Designing a minibinder against Mutator MutT protein

The target was the Mutator MutT protein from Candidatus Magasanikbacteria, or possibly one domain of it: MIDAVLVYPIRDGKVLMIQGAQPYAPHYRKWNGPGGKLKDGQTFLECALAELFEETGLTALETEDVGLLTVFVDGCLTRRVRMYRVTQFSGIPTSNGREGALQWFSIYDIPAIPTLPADQHFLPWVLHGYFVHVDVYINDGLYSGHAIRPWDPKKL

The starting design was an 87-residue minibinder: MKKILKLKELLSEENIKELKEYYPDYDDEELEIDLNQIANIIRKNKDKSDEEIKEILKERFGNSYGTLIGWIESKGFKDFLEKIKKE

This is the structural model for those sequences.
Amino acid sequence: MIDAVLVYPIRDGKVLMIQGAQPYAPHYRKWNGPGGKLKDGQTFLECALAELFEETGLTALETEDVGLLTVFVDGCLTRRVRMYRVTQFSGIPTSNGREGALQWFSIYDIPAIPTLPADQHFLPWVLHGYFVHVDVYINDGLYSGHAIRPWDPKKL
Amino acid sequence: MKKILKLKELLSEENIKELKEYYPDYDDEELEIDLNQIANIIRKNKDKSDEEIKEILKERFGNSYGTLIGWIESKGFKDFLEKIKKE
Repeated sequence: MIDAVLVYPIRDGKVLMIQGAQPYAPHYRKWNGPGGKLKDGQTFLECALAELFEETGLTALETEDVGLLTVFVDGCLTRRVRMYRVTQFSGIPTSNGREGALQWFSIYDIPAIPTLPADQHFLPWVLHGYFVHVDVYINDGLYSGHAIRPWDPKKL
Repeated sequence: MKKILKLKELLSEENIKELKEYYPDYDDEELEIDLNQIANIIRKNKDKSDEEIKEILKERFGNSYGTLIGWIESKGFKDFLEKIKKE
């Protein structure tokens, strides 16, 4: 089971996204938030700050824990992804060359950009400041459904 | 099965090394998730020819895992497919 983070920098009604550059990755030519897997000994927040800086050059000044994504593959919990929104940050977005191109999108245009199909079930919520827990179900290599409920990181 | 099998349960050590050459940026857990998905698809299609199974896998994983075509023609994949079909 993989623990990971997604981090969404937001400024002036726009979100910074990364287009996958690796032909062998699920996000190839699709837009995703900065993020990555927890390394040994990291908290989710430590991972979120590190991945944001590594992939974009941005330093978060404040973070908002806006959700949890749980991915089930053939009935097994395979991924837990903590999601963060960042509206206070310093630096100028700079690609590291490995993760892919960076681009700002209006948060209202996100439904129209190429993402993994399941991401459209949580992106509009978290990018508009809602707190959600989303279960995503993958069966036989195919998206088969999702469930959404309120998320409160302090009560769970 | 609702359990994720480890790489050593699915592949020989030699074939694990081969697989990692196709997926140099993935750790063992990511590979295990992917291989267990492929194994489940094979198990549900044991009555089909190897070529029919490969076409199903290409349809499901093609552009998202572009190395699948290359690995699907490897000795490591042949061994894996035969092992799962004989379960």

All structures and binding effects described here were predicted by computer, not measured.

Given isoleucine in place of Thr67, the binder was predicted to bind about as well as before. Both side chains only grazed the target's Tyr24 from a binder loop, so the extra hydrophobic surface apparently had little to cover. The starting design remained the incumbent.

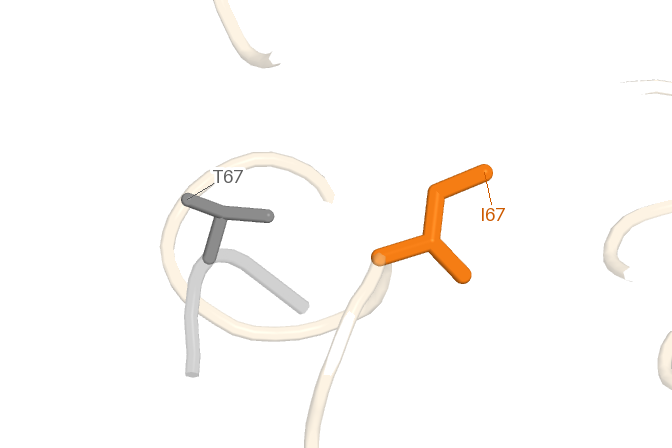
Isoleucine (orange) in place of Thr67 (gray), with no target residue (blue in the close-ups) near enough to draw. These views use one predicted model apiece and draw its polar contacts as dashes; a bond that most other predictions lack is treated as absent in the text.

For histidine in place of Asn40, the prediction was a setback. The asparagine, on the binder's second helix, had hydrogen-bonded to the target's Asp74. Histidine merely rested against Asp74 and bonded to the target's Asp140 instead, which suggested that the smaller amide and its original partner were the better match.

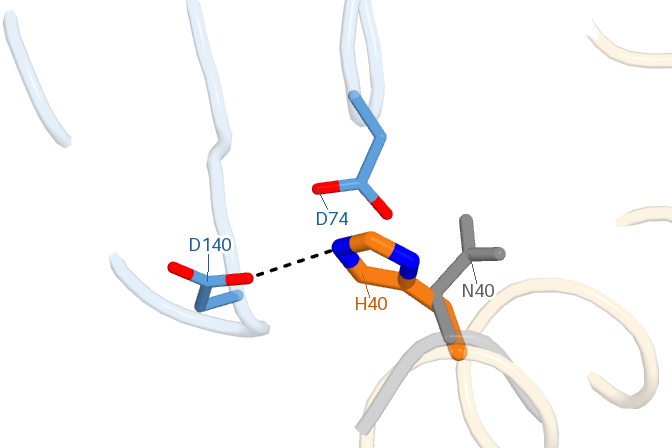
Histidine in place of Asn40, with the target's Asp74 and Asp140.

Built into the incumbent, serine in place of Thr67 preserved predicted binding. It brushed the target's Tyr24 just as threonine had, and the missing methyl group seemed not to matter.

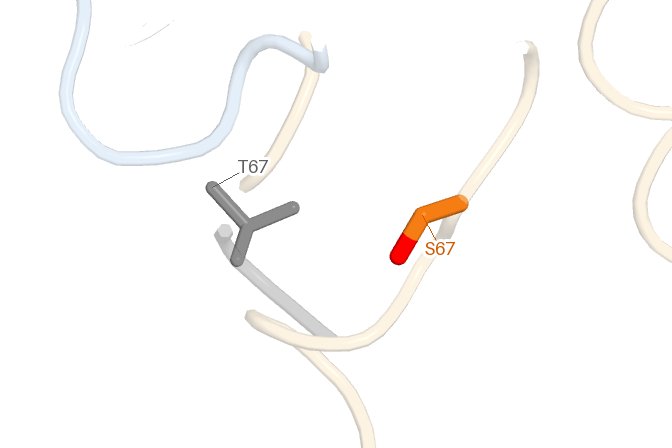
Serine in place of Thr67, with no target residue near enough to draw.

With glutamate in place of Lys44, the binder was expected to bind far worse. The lysine, also on the second helix, had lain against the target's Asp140 and formed a salt bridge with it. Glutamate gave no reliable model of the complex, plausibly because it turned that attraction into repulsion between like charges.

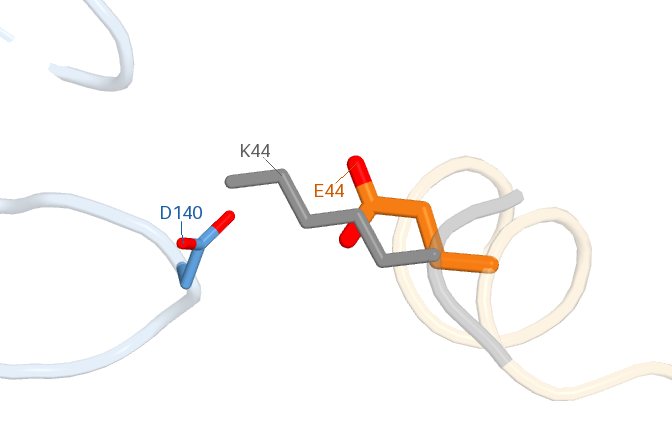
Glutamate in place of Lys44, with the target's Asp140.

Methionine in place of Tyr65 came out as a neutral change in the predictions. The tyrosine, in a loop, had only skimmed the target's Pro26, and methionine made no consistent contact. The binder shifted on the target and its Glu30 lost touch with the target's Ile2, at no evident net cost.

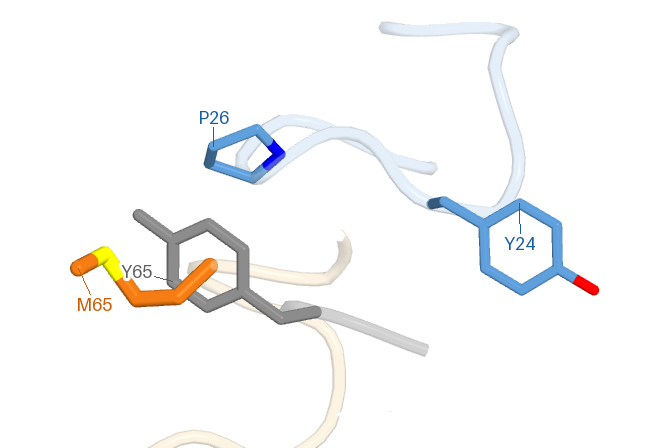
Methionine in place of Tyr65, with the target's Tyr24 and Pro26.

Introducing aspartate in place of Glu29 left modelled binding about the same. From the second helix, glutamate had hydrogen-bonded to the backbone of the target's Met1 and leaned on both Met1 and Ile2. The shorter aspartate kept only the Ile2 contact, so reaching Met1 appeared dispensable.

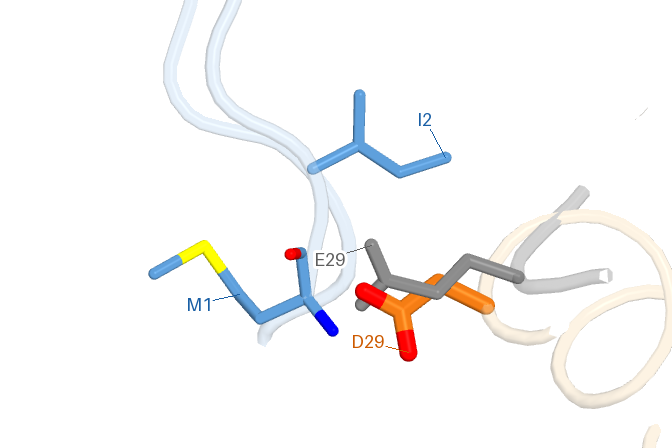
Aspartate in place of Glu29, with the target's Met1 and Ile2.

Given aspartate in place of Gly62, the binder was predicted to bind better. The glycine, on the third helix, had made no lasting contact, whereas aspartate formed a salt bridge with the target's Lys30. Supplying a partner for that positive charge probably explained the gain, and this design became the incumbent.

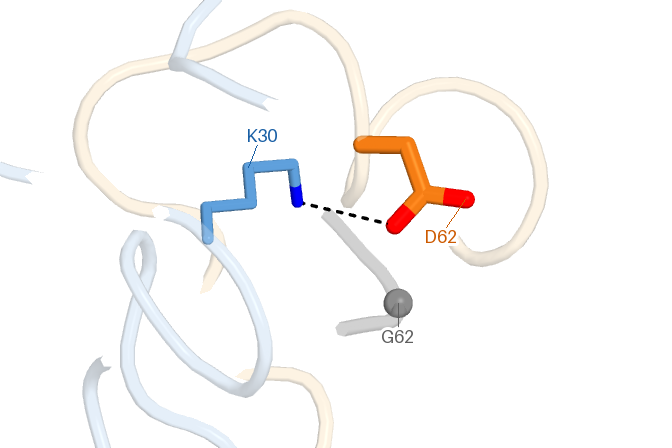
Aspartate in place of Gly62, with the target's Lys30.

For methionine in place of Gln37, the computed result was an improvement. Both residues sat against the target's Val73 and Gly141 from the second helix, so the difference presumably lay in their chemistry. Methionine is similarly slender and flexible, but spares a greasy surface the burial of a polar amide. The change was carried forward alongside Asp62.

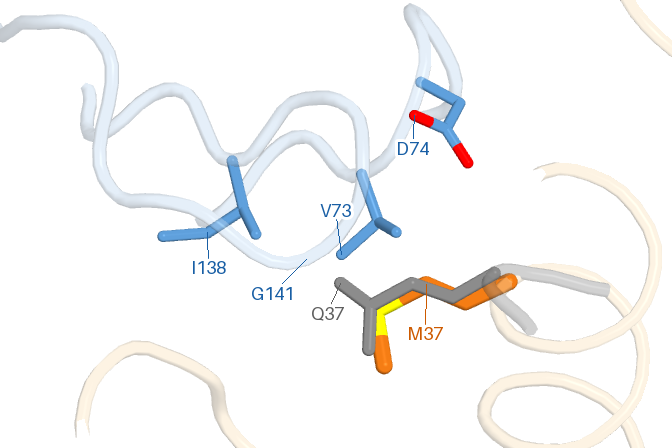
Methionine in place of Gln37, with the target's Val73, Asp74, Ile138 and Gly141.

Added to this incumbent, isoleucine in place of Thr67 left predicted binding essentially unchanged. Threonine by then had no stable contact, and isoleucine only brushed the target's Gly141. The binder's Asn63 traded the target's Leu142 for Pro117, with no apparent benefit.

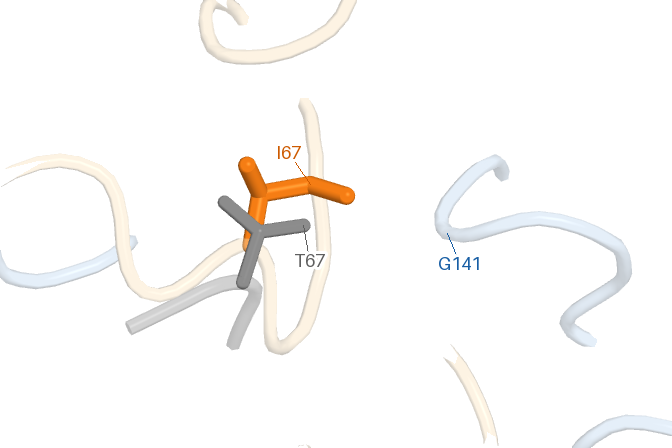
Isoleucine in place of Thr67, with the target's Gly141.

With isoleucine in place of Gly70, the binder was expected to bind worse. This loop glycine had grazed the target's Tyr24, and isoleucine settled against both Pro23 and Tyr24. The binder's Tyr26 gained a hydrogen bond to the backbone of that target tyrosine, but its Phe61 lost contact with the target's Tyr24 and Ala25. The added bulk may have displaced a more valuable aromatic contact.

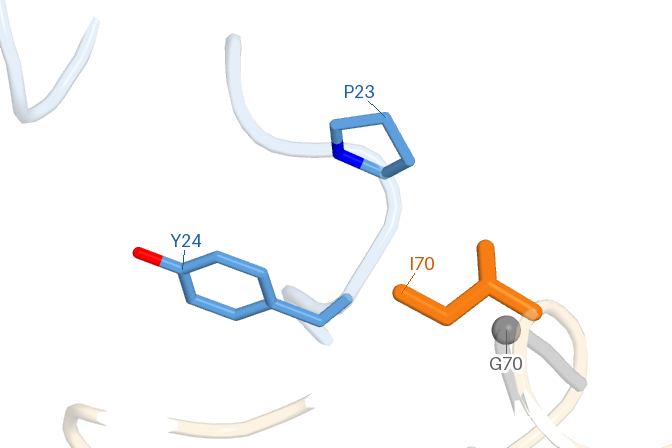
Isoleucine in place of Gly70, with the target's Pro23 and Tyr24.

Glutamate in place of Lys2 was a neutral change in the modelling. Near the binder's N-terminus, lysine had lightly touched the target's Cys76, and glutamate lightly touched Cys76 and Asp74. Such glancing contacts probably left the charge reversal with little to disturb.

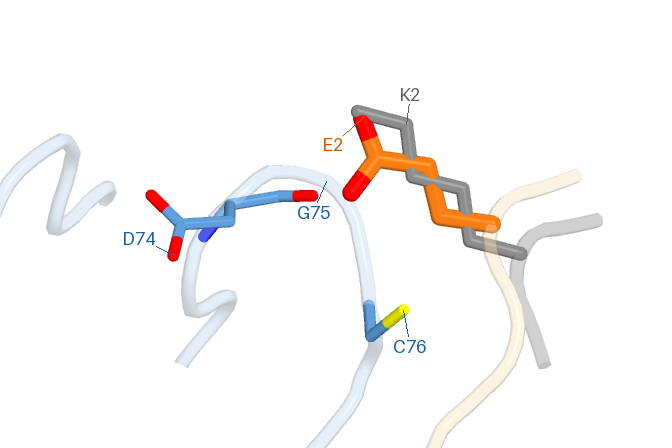
Glutamate in place of Lys2, with the target's Asp74, Gly75 and Cys76.

Built into the incumbent, arginine in place of Tyr26 loosened predicted binding. The loop tyrosine had skimmed the target's Pro26 and Lys37, while arginine skimmed Tyr24 and Pro26. The binder's Asn63 also lost the target's Leu142, but that had happened without penalty before, so the contacts offered no clear explanation.

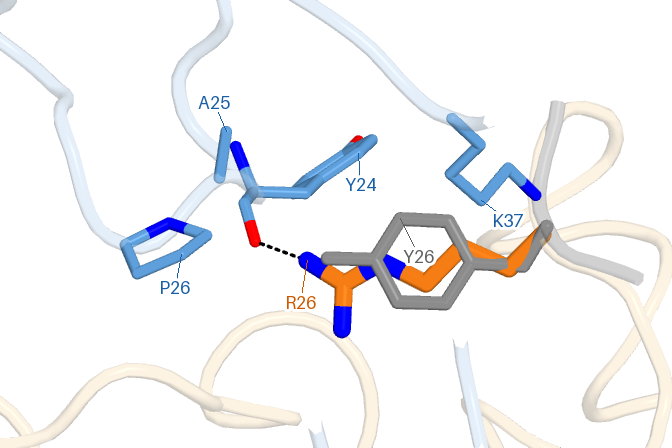
Arginine in place of Tyr26, with the target's Tyr24, Ala25, Pro26 and Lys37.

Given phenylalanine in place of Met37, the binder was predicted to bind far worse. Methionine had nestled against the target's Val73 and Gly141, but phenylalanine yielded no trustworthy arrangement of the two proteins. Since glutamine had been accommodated and methionine preferred, the site seemed to need a flexible chain, with too little room for a rigid ring.

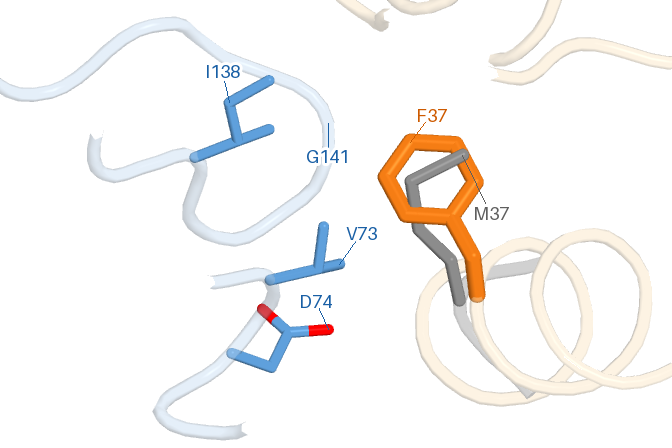
Phenylalanine in place of Met37, with the target's Val73, Asp74, Ile138 and Gly141.

For glycine in place of Ser64, the prediction was an improvement. The loop serine had brushed the target's Pro26 and Leu116, while glycine lightly met Lys30, Leu116, Pro117, Gly141 and Leu142. Although the binder's Asn63 let go of the target's Leu142, its Tyr65 gained a hydrogen bond to the backbone of the target's Ala118 and a backbone-to-backbone bond with Gly141. Glycine can adopt backbone angles that strain other residues, which may have let the loop seat Tyr65. This design became the incumbent.

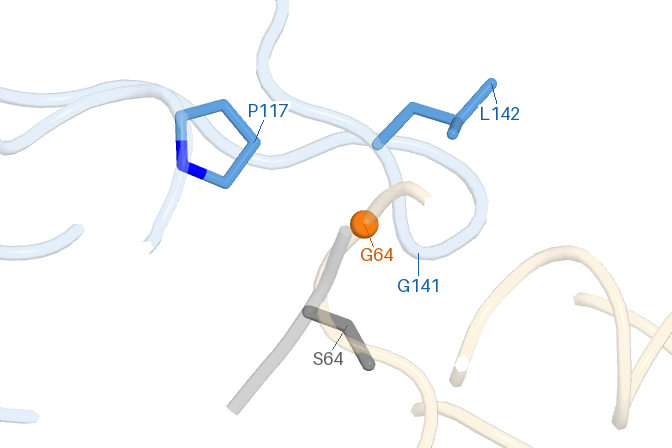
Glycine in place of Ser64, with the target's Pro117, Gly141 and Leu142.

Introducing valine in place of Arg60 preserved computed binding. From the third helix, arginine had hydrogen-bonded to the backbone of the target's Asp140 and lain across Gly141 and Leu142. Valine kept only the Gly141 contact, while the binder's Phe61 picked up the target's Pro26. Either that compensated or the arginine had contributed little.

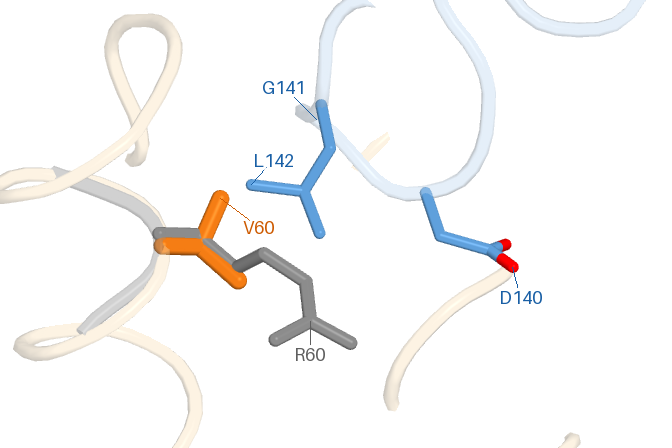
Valine in place of Arg60, with the target's Asp140, Gly141 and Leu142.

With methionine in place of Ile4, the binder was expected to bind no differently. Each rested on the target's Cys76 from the binder's N-terminal loop, suggesting that a branched and an unbranched hydrophobic chain served equally well.

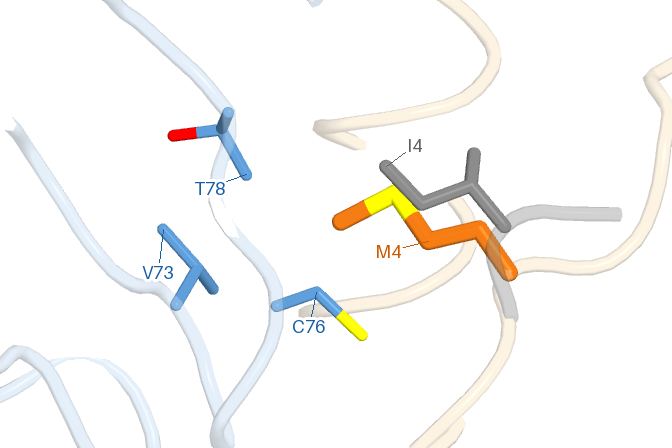
Methionine in place of Ile4, with the target's Val73, Cys76 and Thr78.

Lysine in place of Tyr26 was predicted to be a neutral change. Tyrosine had only grazed the target's Pro26, lysine made no persistent contact, and the binder's Phe61 gained the target's Tyr28. Positive charge alone therefore seemed a poor explanation for the earlier setback with arginine, although the incumbent had since changed.

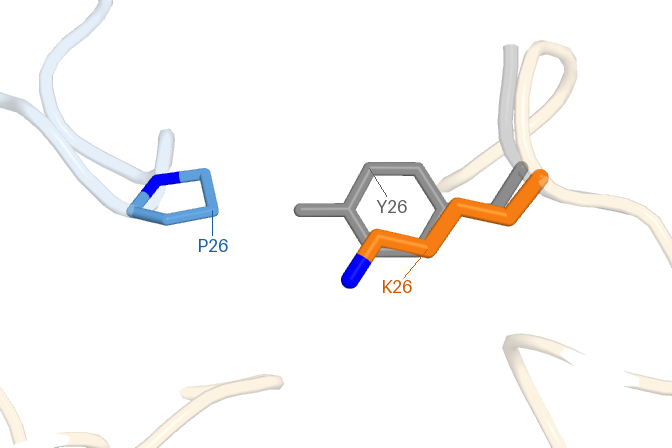
Lysine in place of Tyr26, with the target's Pro26.

The best design overall carried aspartate in place of Gly62, methionine in place of Gln37 and glycine in place of Ser64. It was predicted to bind far better than the start, through a confidently modelled interface. Its sequence was: MKKILKLKELLSEENIKELKEYYPDYDDEELEIDLNMIANIIRKNKDKSDEEIKEILKERFDNGYGTLIGWIESKGFKDFLEKIKKE

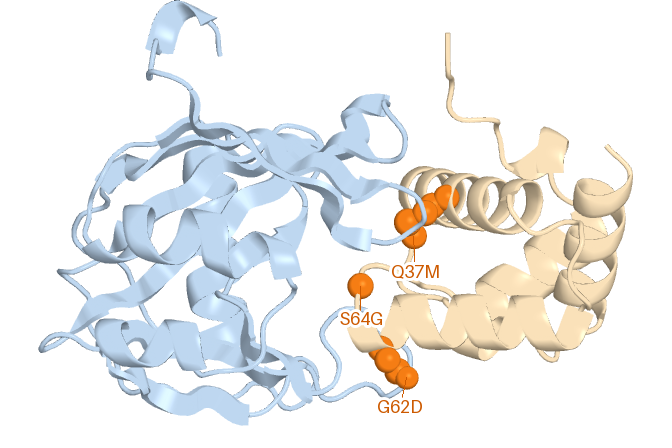
The final complex, with the target pale blue, the binder pale orange and the side chains that differ from the start as orange spheres.

The predictions favored a binder whose second helix matched the target's chemistry closely. That meant a flexible hydrophobic chain at binder position 37 against the target's Val73 and Gly141, an amide at 40 for Asp74, and a positive charge at 44 for Asp140. In the final model, the binder's Asp27 and Glu30 also paired with the target's Lys37, and its Ile33 covered the target's Ile2 and Thr78, though none of these was varied.

Further along the binder, the predictions favored aspartate at 62 and glycine at 64. The aspartate's salt bridge to the target's Lys30 was not among the final model's main contacts, so its lasting role was less certain. With the glycine present, the binder's Tyr65 lay against the target's Leu116, Pro117, Ile138 and Tyr143, so its earlier tolerance of methionine might no longer hold. The binder's Phe61 and Ile69 both rested on the target's Tyr24.

Binder positions 2, 4, 29, 60 and 67 accepted the replacements tried, with no predicted gain. The predictions weighed against histidine at 40, arginine at 26 and isoleucine's bulk at 70, and most heavily against a negative charge at 44 or a rigid aromatic ring at 37.